Fitting a minibinder to a PTS EIIB type-3 domain

How does a binder cover leucines and alanines when aspartates and glutamates lie right beside them? Nonpolar side chains favor burial, while acidic ones need water or a polar partner. A mostly helical site on a PTS EIIB type-3 domain-containing protein from Actinomycetota poses this problem.

The target sequence: MTQVLVVCAAGASSTFLVRRLTDLASAAGLTWSFAPSSVDSIRDDSTSIVAVSSHVATPQVLDSLITRGISHVVLPDTVRGGFGAEDALAEILSFVDDNDGHAGSIVEPHRVEGTN

The starting minibinder, 94 residues long: SRLRRRARRVLLRAELIYRIAKGGLSNPEYMKEMLREFREELKKIKKDFKEVKKQRDKMPPEEFNREKKEIEKLIKKLEKVLKKLEKEIKKKAQ

Modelled complex:
């Protein structure tokens, strides 16, 4: 199951955004879970996708997530104060599709197959 | 190809927004803005597709035909989804 941790500059904003994302994902038929979080509370062995607001996505934060091997996506600038949940969800979906790339990649590299 | 991946990305986003619109969870004015943006992206994809078709000699013929068919399929699906989205938006705005 896809689990998303939402990191905003202010905790109240992430709670509101999480609620909107949950409602929107349910309406779209996605079985995804969303929870508010902070960069410091994320475990190194986490398999969740970390959705980082653009205000939190400093080079230091992004380098830390990269070094720790934590999957993350930076949310568009239009996502702020709990608004723009539709854009946020679309961005996360695109990230999942790209990095679950085996749904897209399975067709190309292995289906041509068996041929080399 | 980059174009096929871009078309797929826009299609997935449009399908998501269509399902959200059916659920009635978003402002019709916001949905109209998103529809306009999707149509602009579709127009750009069609323009770039014309350029890609002019470059058929840059790859093996079988690979080119496969890519062309995939992009055509994605464009067709996107057109259908955007028509559905437009109908939903008009229905909610009434």
């Amino acid at each position: 199951m896809t689990q998303v941790l939402v990191v905003c500059a202010a905790g109240a904003s992430s709670t509101f955004l999480v609620r909107r994302l949950t409602d929107l994902a349910s309406a779209a038929g996605l079985t995804w879970s969303f929870a508010p979080s902070s960069v410091d509370s994320i475990r190194d062995d986490s398999t969740s996708i970390v959705a980082v607001s653009s205000h939190v996505a400093t080079p230091q934060v992004l380098d830390s997530l990269i070094t720790r091997g934590i999957s993350h996506v930076v949310l568009p600038d239009t996502v702020r104060g709990g608004f723009g949940a539709e854009d946020a969800l679309a961005e996360i979906l695109s990230f999942v599709d790209d990095n679950d790339g085996h749904a897209g990649s399975i067709v190309e590299p292995h289906r041509v197959e068996g041929t080399n | 190809s980059r174009l096929r991946r871009r078309a797929r990305r826009v299609l997935l986003r449009a399908e998501l927004i269509y399902r959200i619109a059916k659920g009635g969870l978003s402002n019709p004015e916001y949905m109209k803005e998103m529809l306009r943006e999707f149509r602009e992206e579709l127009k750009k994809i069609k323009k770039d597709f014309k350029e890609v078709k002019k470059q058929r000699d840059k790859m093996p013929p079988e690979e080119f035909n496969r890519e062309k068919k995939e992009i055509e399929k994605l464009i067709k699906k996107l057109e259908k989804v955007l028509k559905k989205l437009e109908k939903e938006i008009k229905k909610k705005a009434q």

All structures and outcomes here are computed rather than measured, so each verdict on binding is a prediction from a modeled interface.

At the start, the binder's first helix lays Leu16 and Ile20 on the target's nonpolar patch, while Arg8, Arg9 and Arg13 pair with target acids. The following loop and second helix add contacts through Leu25, Ser26 and Tyr30. Each step mutates the running best, initially this design, and only improvements carry forward.

What happens with L16I and M31Y together? Predicted binding is much weaker. Binder Leu16 normally rests against target Leu89, Ala90 and Leu93, while Met31, in the binder's second helix, has no lasting partner. The variant cannot be placed reliably on the target. Position 16 is the likelier cause, but this pair does not separate the effects.

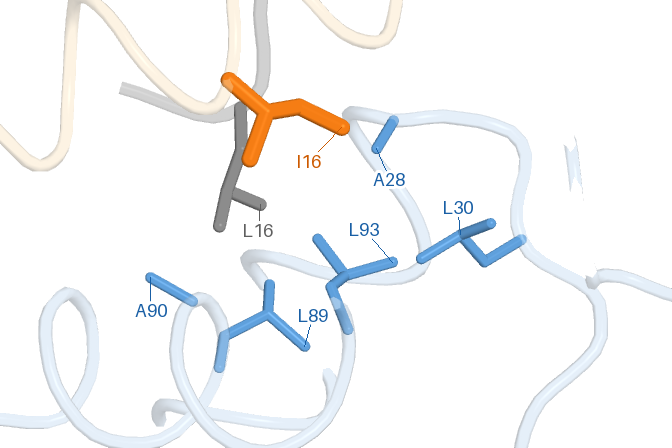
L16I beside target Ala28, Leu30, Leu89, Ala90 and Leu93, with the old side chain gray, the new one orange and target residues blue. Dashes in these pictures mark polar contacts in a single prediction; the text follows the consensus of the predictions, so the two can differ.

Does trimming the first helix with V10A matter? It is predicted to be harmless, though no improvement. Neither side chain keeps contact with the target, which probably explains the tolerance. Some contacts are added elsewhere, but the running best retains valine.

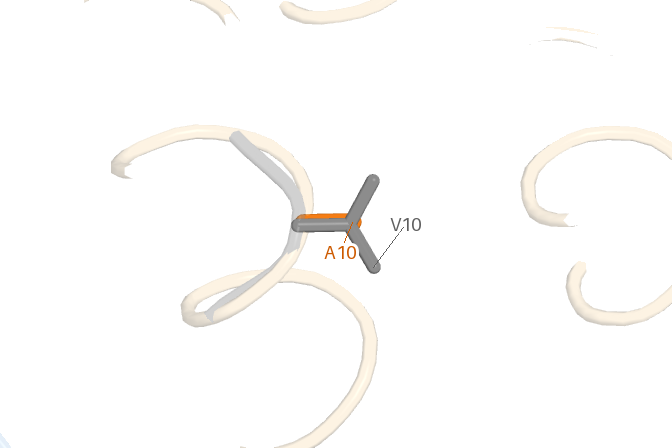
V10A, with the old binder overlaid on the new pose and no target residue near enough to draw.

How does an aromatic ring, R8Y, fare in the same helix? It is far inferior by the score. Binder Arg8 forms a salt bridge with target Asp97, whereas tyrosine only leans against it. Losing the charge pairing is a plausible cause, and new contacts elsewhere with target Leu93 and Ile106 do not compensate.

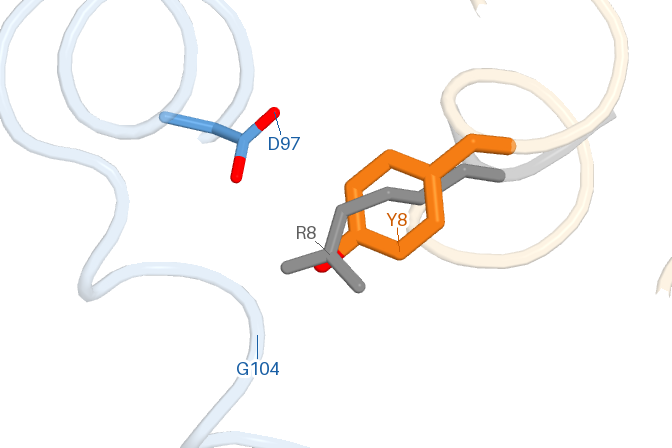
R8Y with target Asp97 and Gly104.

What about L16F on its own? This variant is expected to be a much weaker binder. Leucine's fit against target Leu89, Ala90 and Leu93 gives way to an uncertain binding arrangement. Phenylalanine is also hydrophobic, so this patch seems to select for size and shape as well.

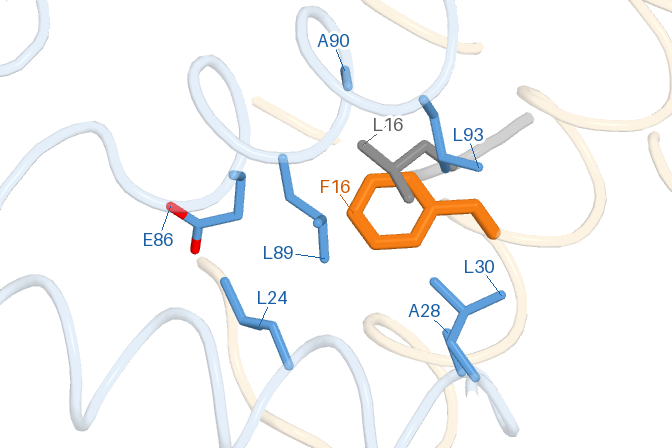
L16F among target residues including Leu24, Leu89, Ala90 and Leu93.

Where does pairing R8N with I20F lead? The combination is predicted to be very harmful. Asparagine removes the charge facing target Asp97, and phenylalanine enlarges the side chain resting on target Leu24. No dependable model of the complex emerges, and either mutation could be responsible.

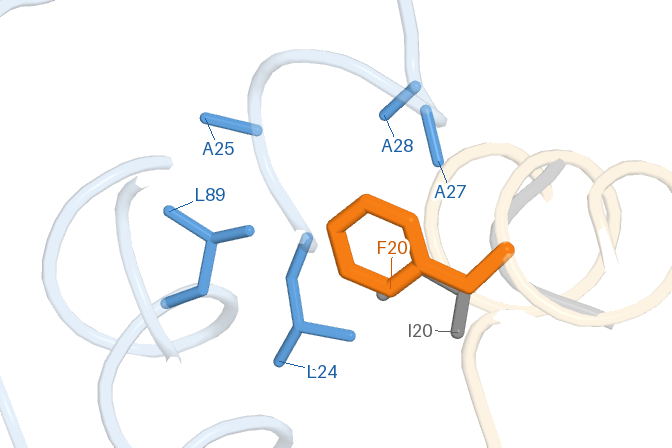
I20F overlaid on the earlier design's pose, near target Leu24, Ala25, Ala27, Ala28 and Leu89.

And R8E with L12A? Predicted binding is far weaker. Binder Arg8 and Leu12, a helical turn apart, both meet target Asp97 in the running best. Glutamate could repel that acid and alanine would cover less of it, although the variant's placement is too uncertain to confirm either idea.

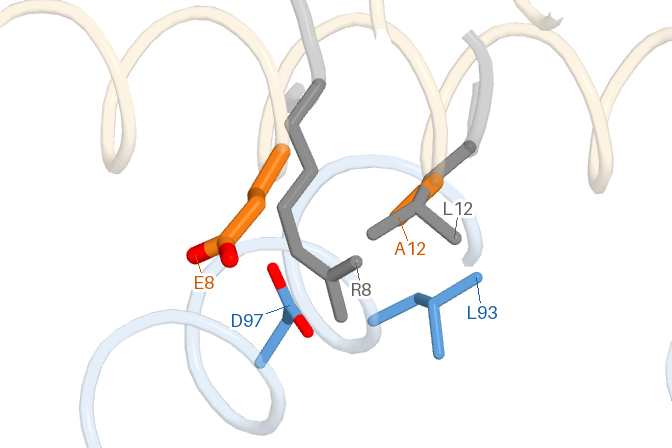
R8E and L12A with target Leu93 and Asp97.

What does S26N do in the binder's loop? It is predicted to be very harmful. Serine hydrogen-bonds to target Glu86, but with asparagine the binder finds no convincing position. An amide can also donate hydrogen bonds, so the difficulty may be its geometry or its effect on the loop.

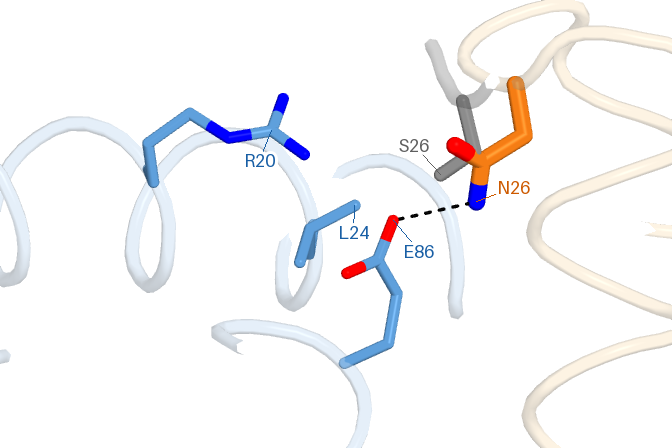
S26N with target Arg20, Leu24 and Glu86.

How does S26M compare with the running best? It is inferior by the score, though less severely than S26N. Methionine only grazes target Glu86. Binder Arg13 also trades its links to target Glu91 and Ser94 for a salt bridge with Asp87. Both results at position 26 suggest a preference for a compact side chain.

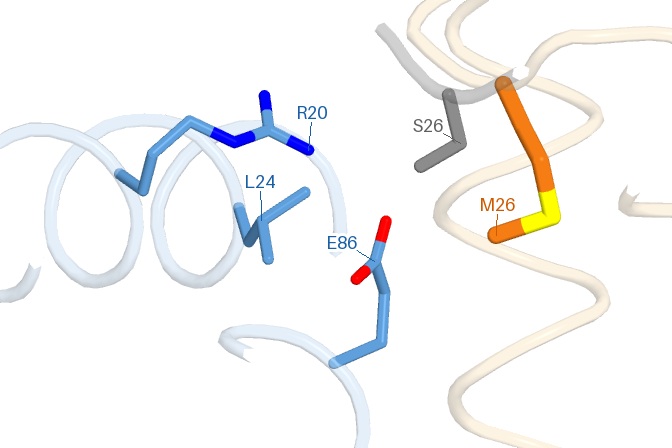
S26M with target Arg20, Leu24 and Glu86.

What if I20F comes with R19M? The result is expected to be a far weaker binder. The original first-helix residues, Arg19 and Ile20, lie against target Ala28 and Leu24 respectively, while the variant has no trustworthy placement. Both steps containing I20F fare poorly, which casts suspicion on the ring without isolating it.

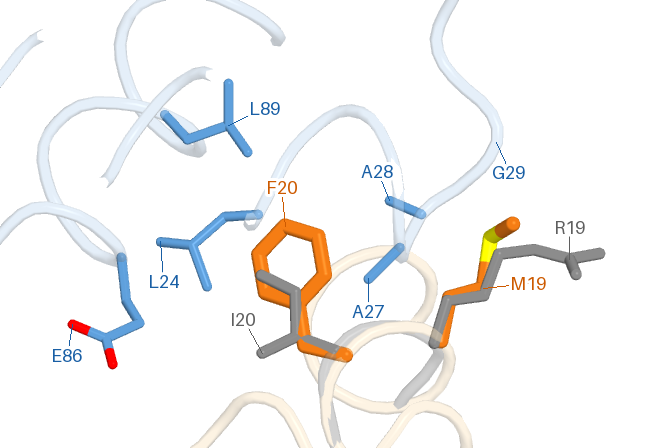
R19M and I20F overlaid on the earlier design's pose, near target residues including Leu24, Ala27 and Ala28.

Does moving a side-chain branch with I20L make a difference? Yes, predicted binding is much weaker. Leucine still touches target Leu24 and also reaches Glu86, but the binder shifts, and its Arg13 loses the salt bridge to target Glu91 and the hydrogen bond to Ser94. Isoleucine's particular shape may help seat the whole helix.

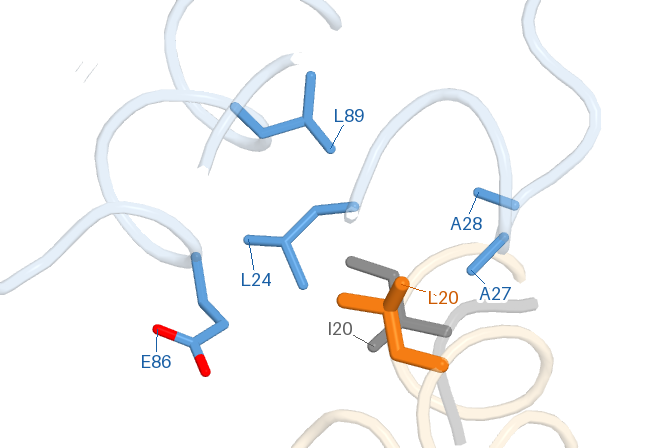
I20L with target Leu24, Ala27, Ala28, Glu86 and Leu89.

What comes of M31T in the second helix? Predicted binding is essentially unchanged, so methionine stays. Neither residue holds on to the target. The hydrogen bonds from binder Arg13 to target Ser94 and from binder Ser26 to target Glu86 disappear, suggesting that neither is indispensable.

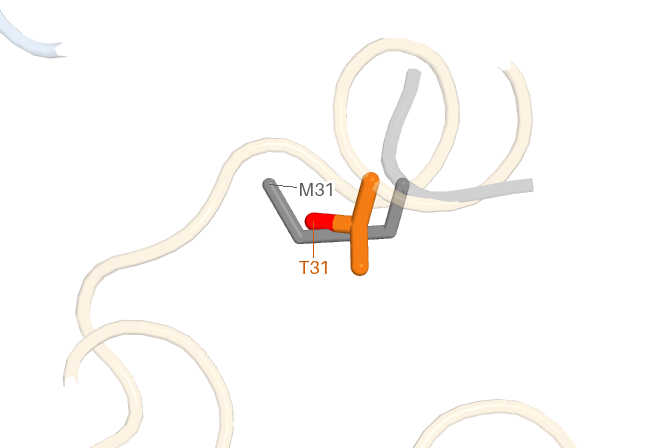
M31T, with the old binder overlaid on the new pose and no target residue within drawing range.

How do G23A and K77N fare together? They are predicted to be helpful, and both enter the running best. Neither original residue has a steady target contact. Now Ala23, in the binder's first helix, brushes target Ala27, and Asn77, in its third, brushes target His110. The binder shifts, and its Arg19 settles against target Ile106. Alanine may stabilize the helix better than glycine, but neither mutation can be credited alone.

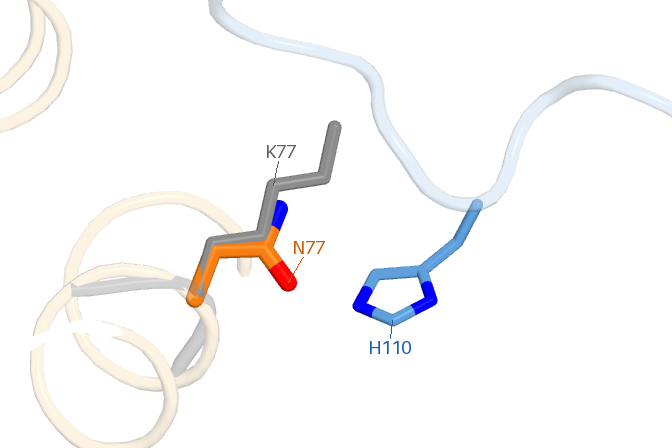
K77N near target His110, with the old binder overlaid on the new pose.

From this design, what do S26T and N77R change? The pair is about level by the score and is not kept. Threonine preserves serine's hydrogen bond to target Glu86 and nestles against it. Arginine replaces the glancing contact at target His110 with a salt bridge to Glu108 and a hydrogen bond to the Val107 backbone. The contacts do not explain why this brings no gain.

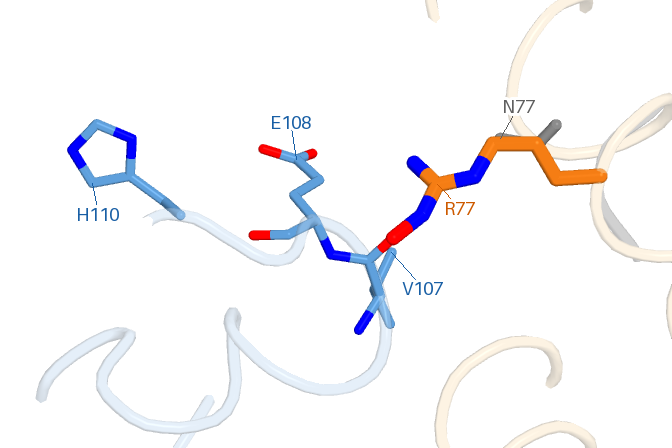
N77R with target Val107, Glu108 and His110.

What follows from I20M with A23V? This pair is predicted to be very harmful. Binder Ile20 sits on target Leu24 and binder Ala23 skims target Ala27, but their replacements leave the complex poorly defined. Losing isoleucine's shape would fit the earlier results, though valine could also crowd the target or weaken the helix.

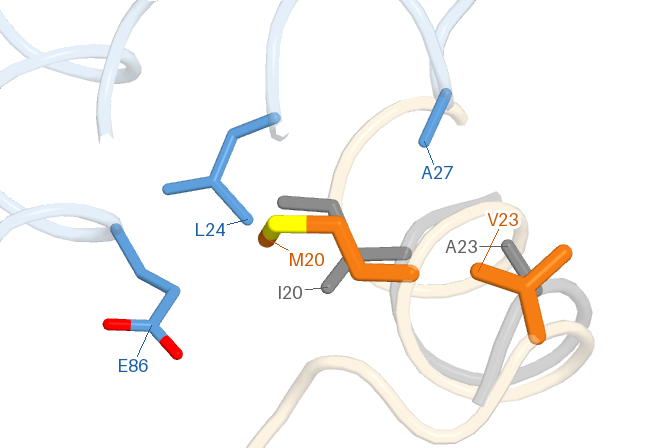
I20M and A23V with target Leu24, Ala27 and Glu86.

What about replacing two arginines through R8T and R19Y? The variant is far inferior by the score. Threonine gives up the salt bridge and packing with target Asp97. Tyrosine still touches target Ala28, but lacks arginine's hydrogen bonds to the backbones of target Ala28 and Ile106, along with its packing against Ile106. Losses at either position could matter.

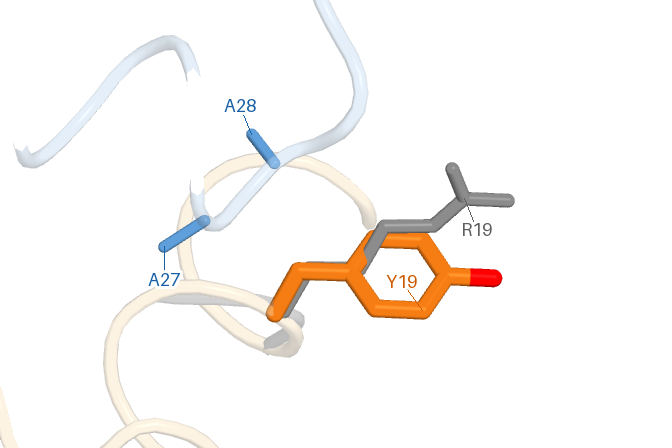
R19Y near target Ala27 and Ala28, with the old binder overlaid on the new pose.

How does Y30K play out in the second helix? Predicted binding is stronger, and the mutation joins the running best. Tyrosine lies against target Glu86 and hydrogen-bonds to Asp87. Lysine keeps that packing and makes a salt bridge with Asp87, while binder Met34 also comes to rest on Glu86. A positive charge on a flexible chain plausibly suits these adjacent acids better than a neutral ring.

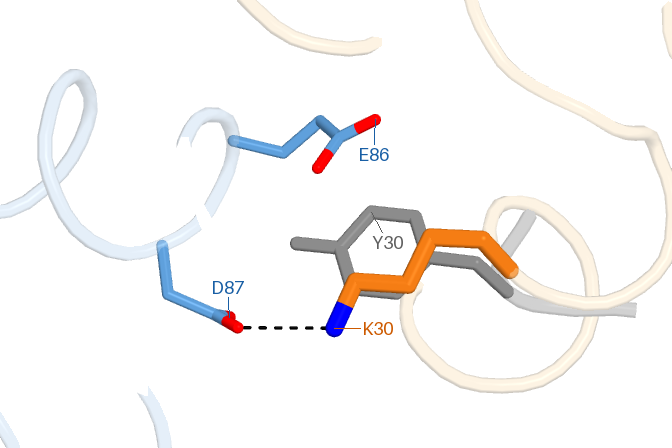
Y30K with target Glu86 and Asp87.

The best design overall carries G23A, K77N and Y30K. It has a confidently modeled interface and is expected to be a much stronger binder than the start.

Its sequence: SRLRRRARRVLLRAELIYRIAKAGLSNPEKMKEMLREFREELKKIKKDFKEVKKQRDKMPPEEFNREKKEIEKLIKNLEKVLKKLEKEIKKKAQ

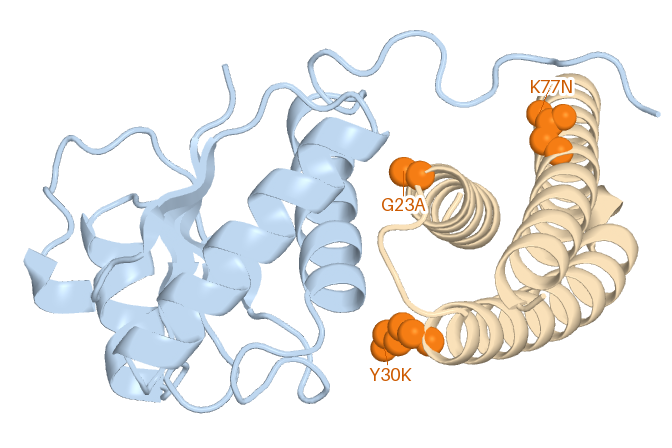
The whole final complex, with the target pale blue, the binder pale orange and side chains that differ from the start as orange spheres.

For this target, the predictions favor a closely fitted nonpolar center. Binder Leu16 covers target Leu89, Ala90 and Leu93, while binder Ile20 and Leu25 meet target Leu24. Around that center they favor long, positive side chains: binder Arg8 for target Asp97, binder Arg9 and Arg13 for target Glu91, and binder Lys30 for target Asp87. Binder Arg19 adds packing and a hydrogen bond to the target backbone, and a small hydroxyl-bearing residue at position 26 appears to suit target Glu86. Binder Ala23 and Asn77 are favored as a pair.

The predictions argue against an aromatic ring at binder position 16, even a conservative reshaping of Ile20, losing the positive charge at 8, or placing asparagine or methionine at 26. They favor preserving the shape of the nonpolar contacts and meeting the acids beside them with positive charge.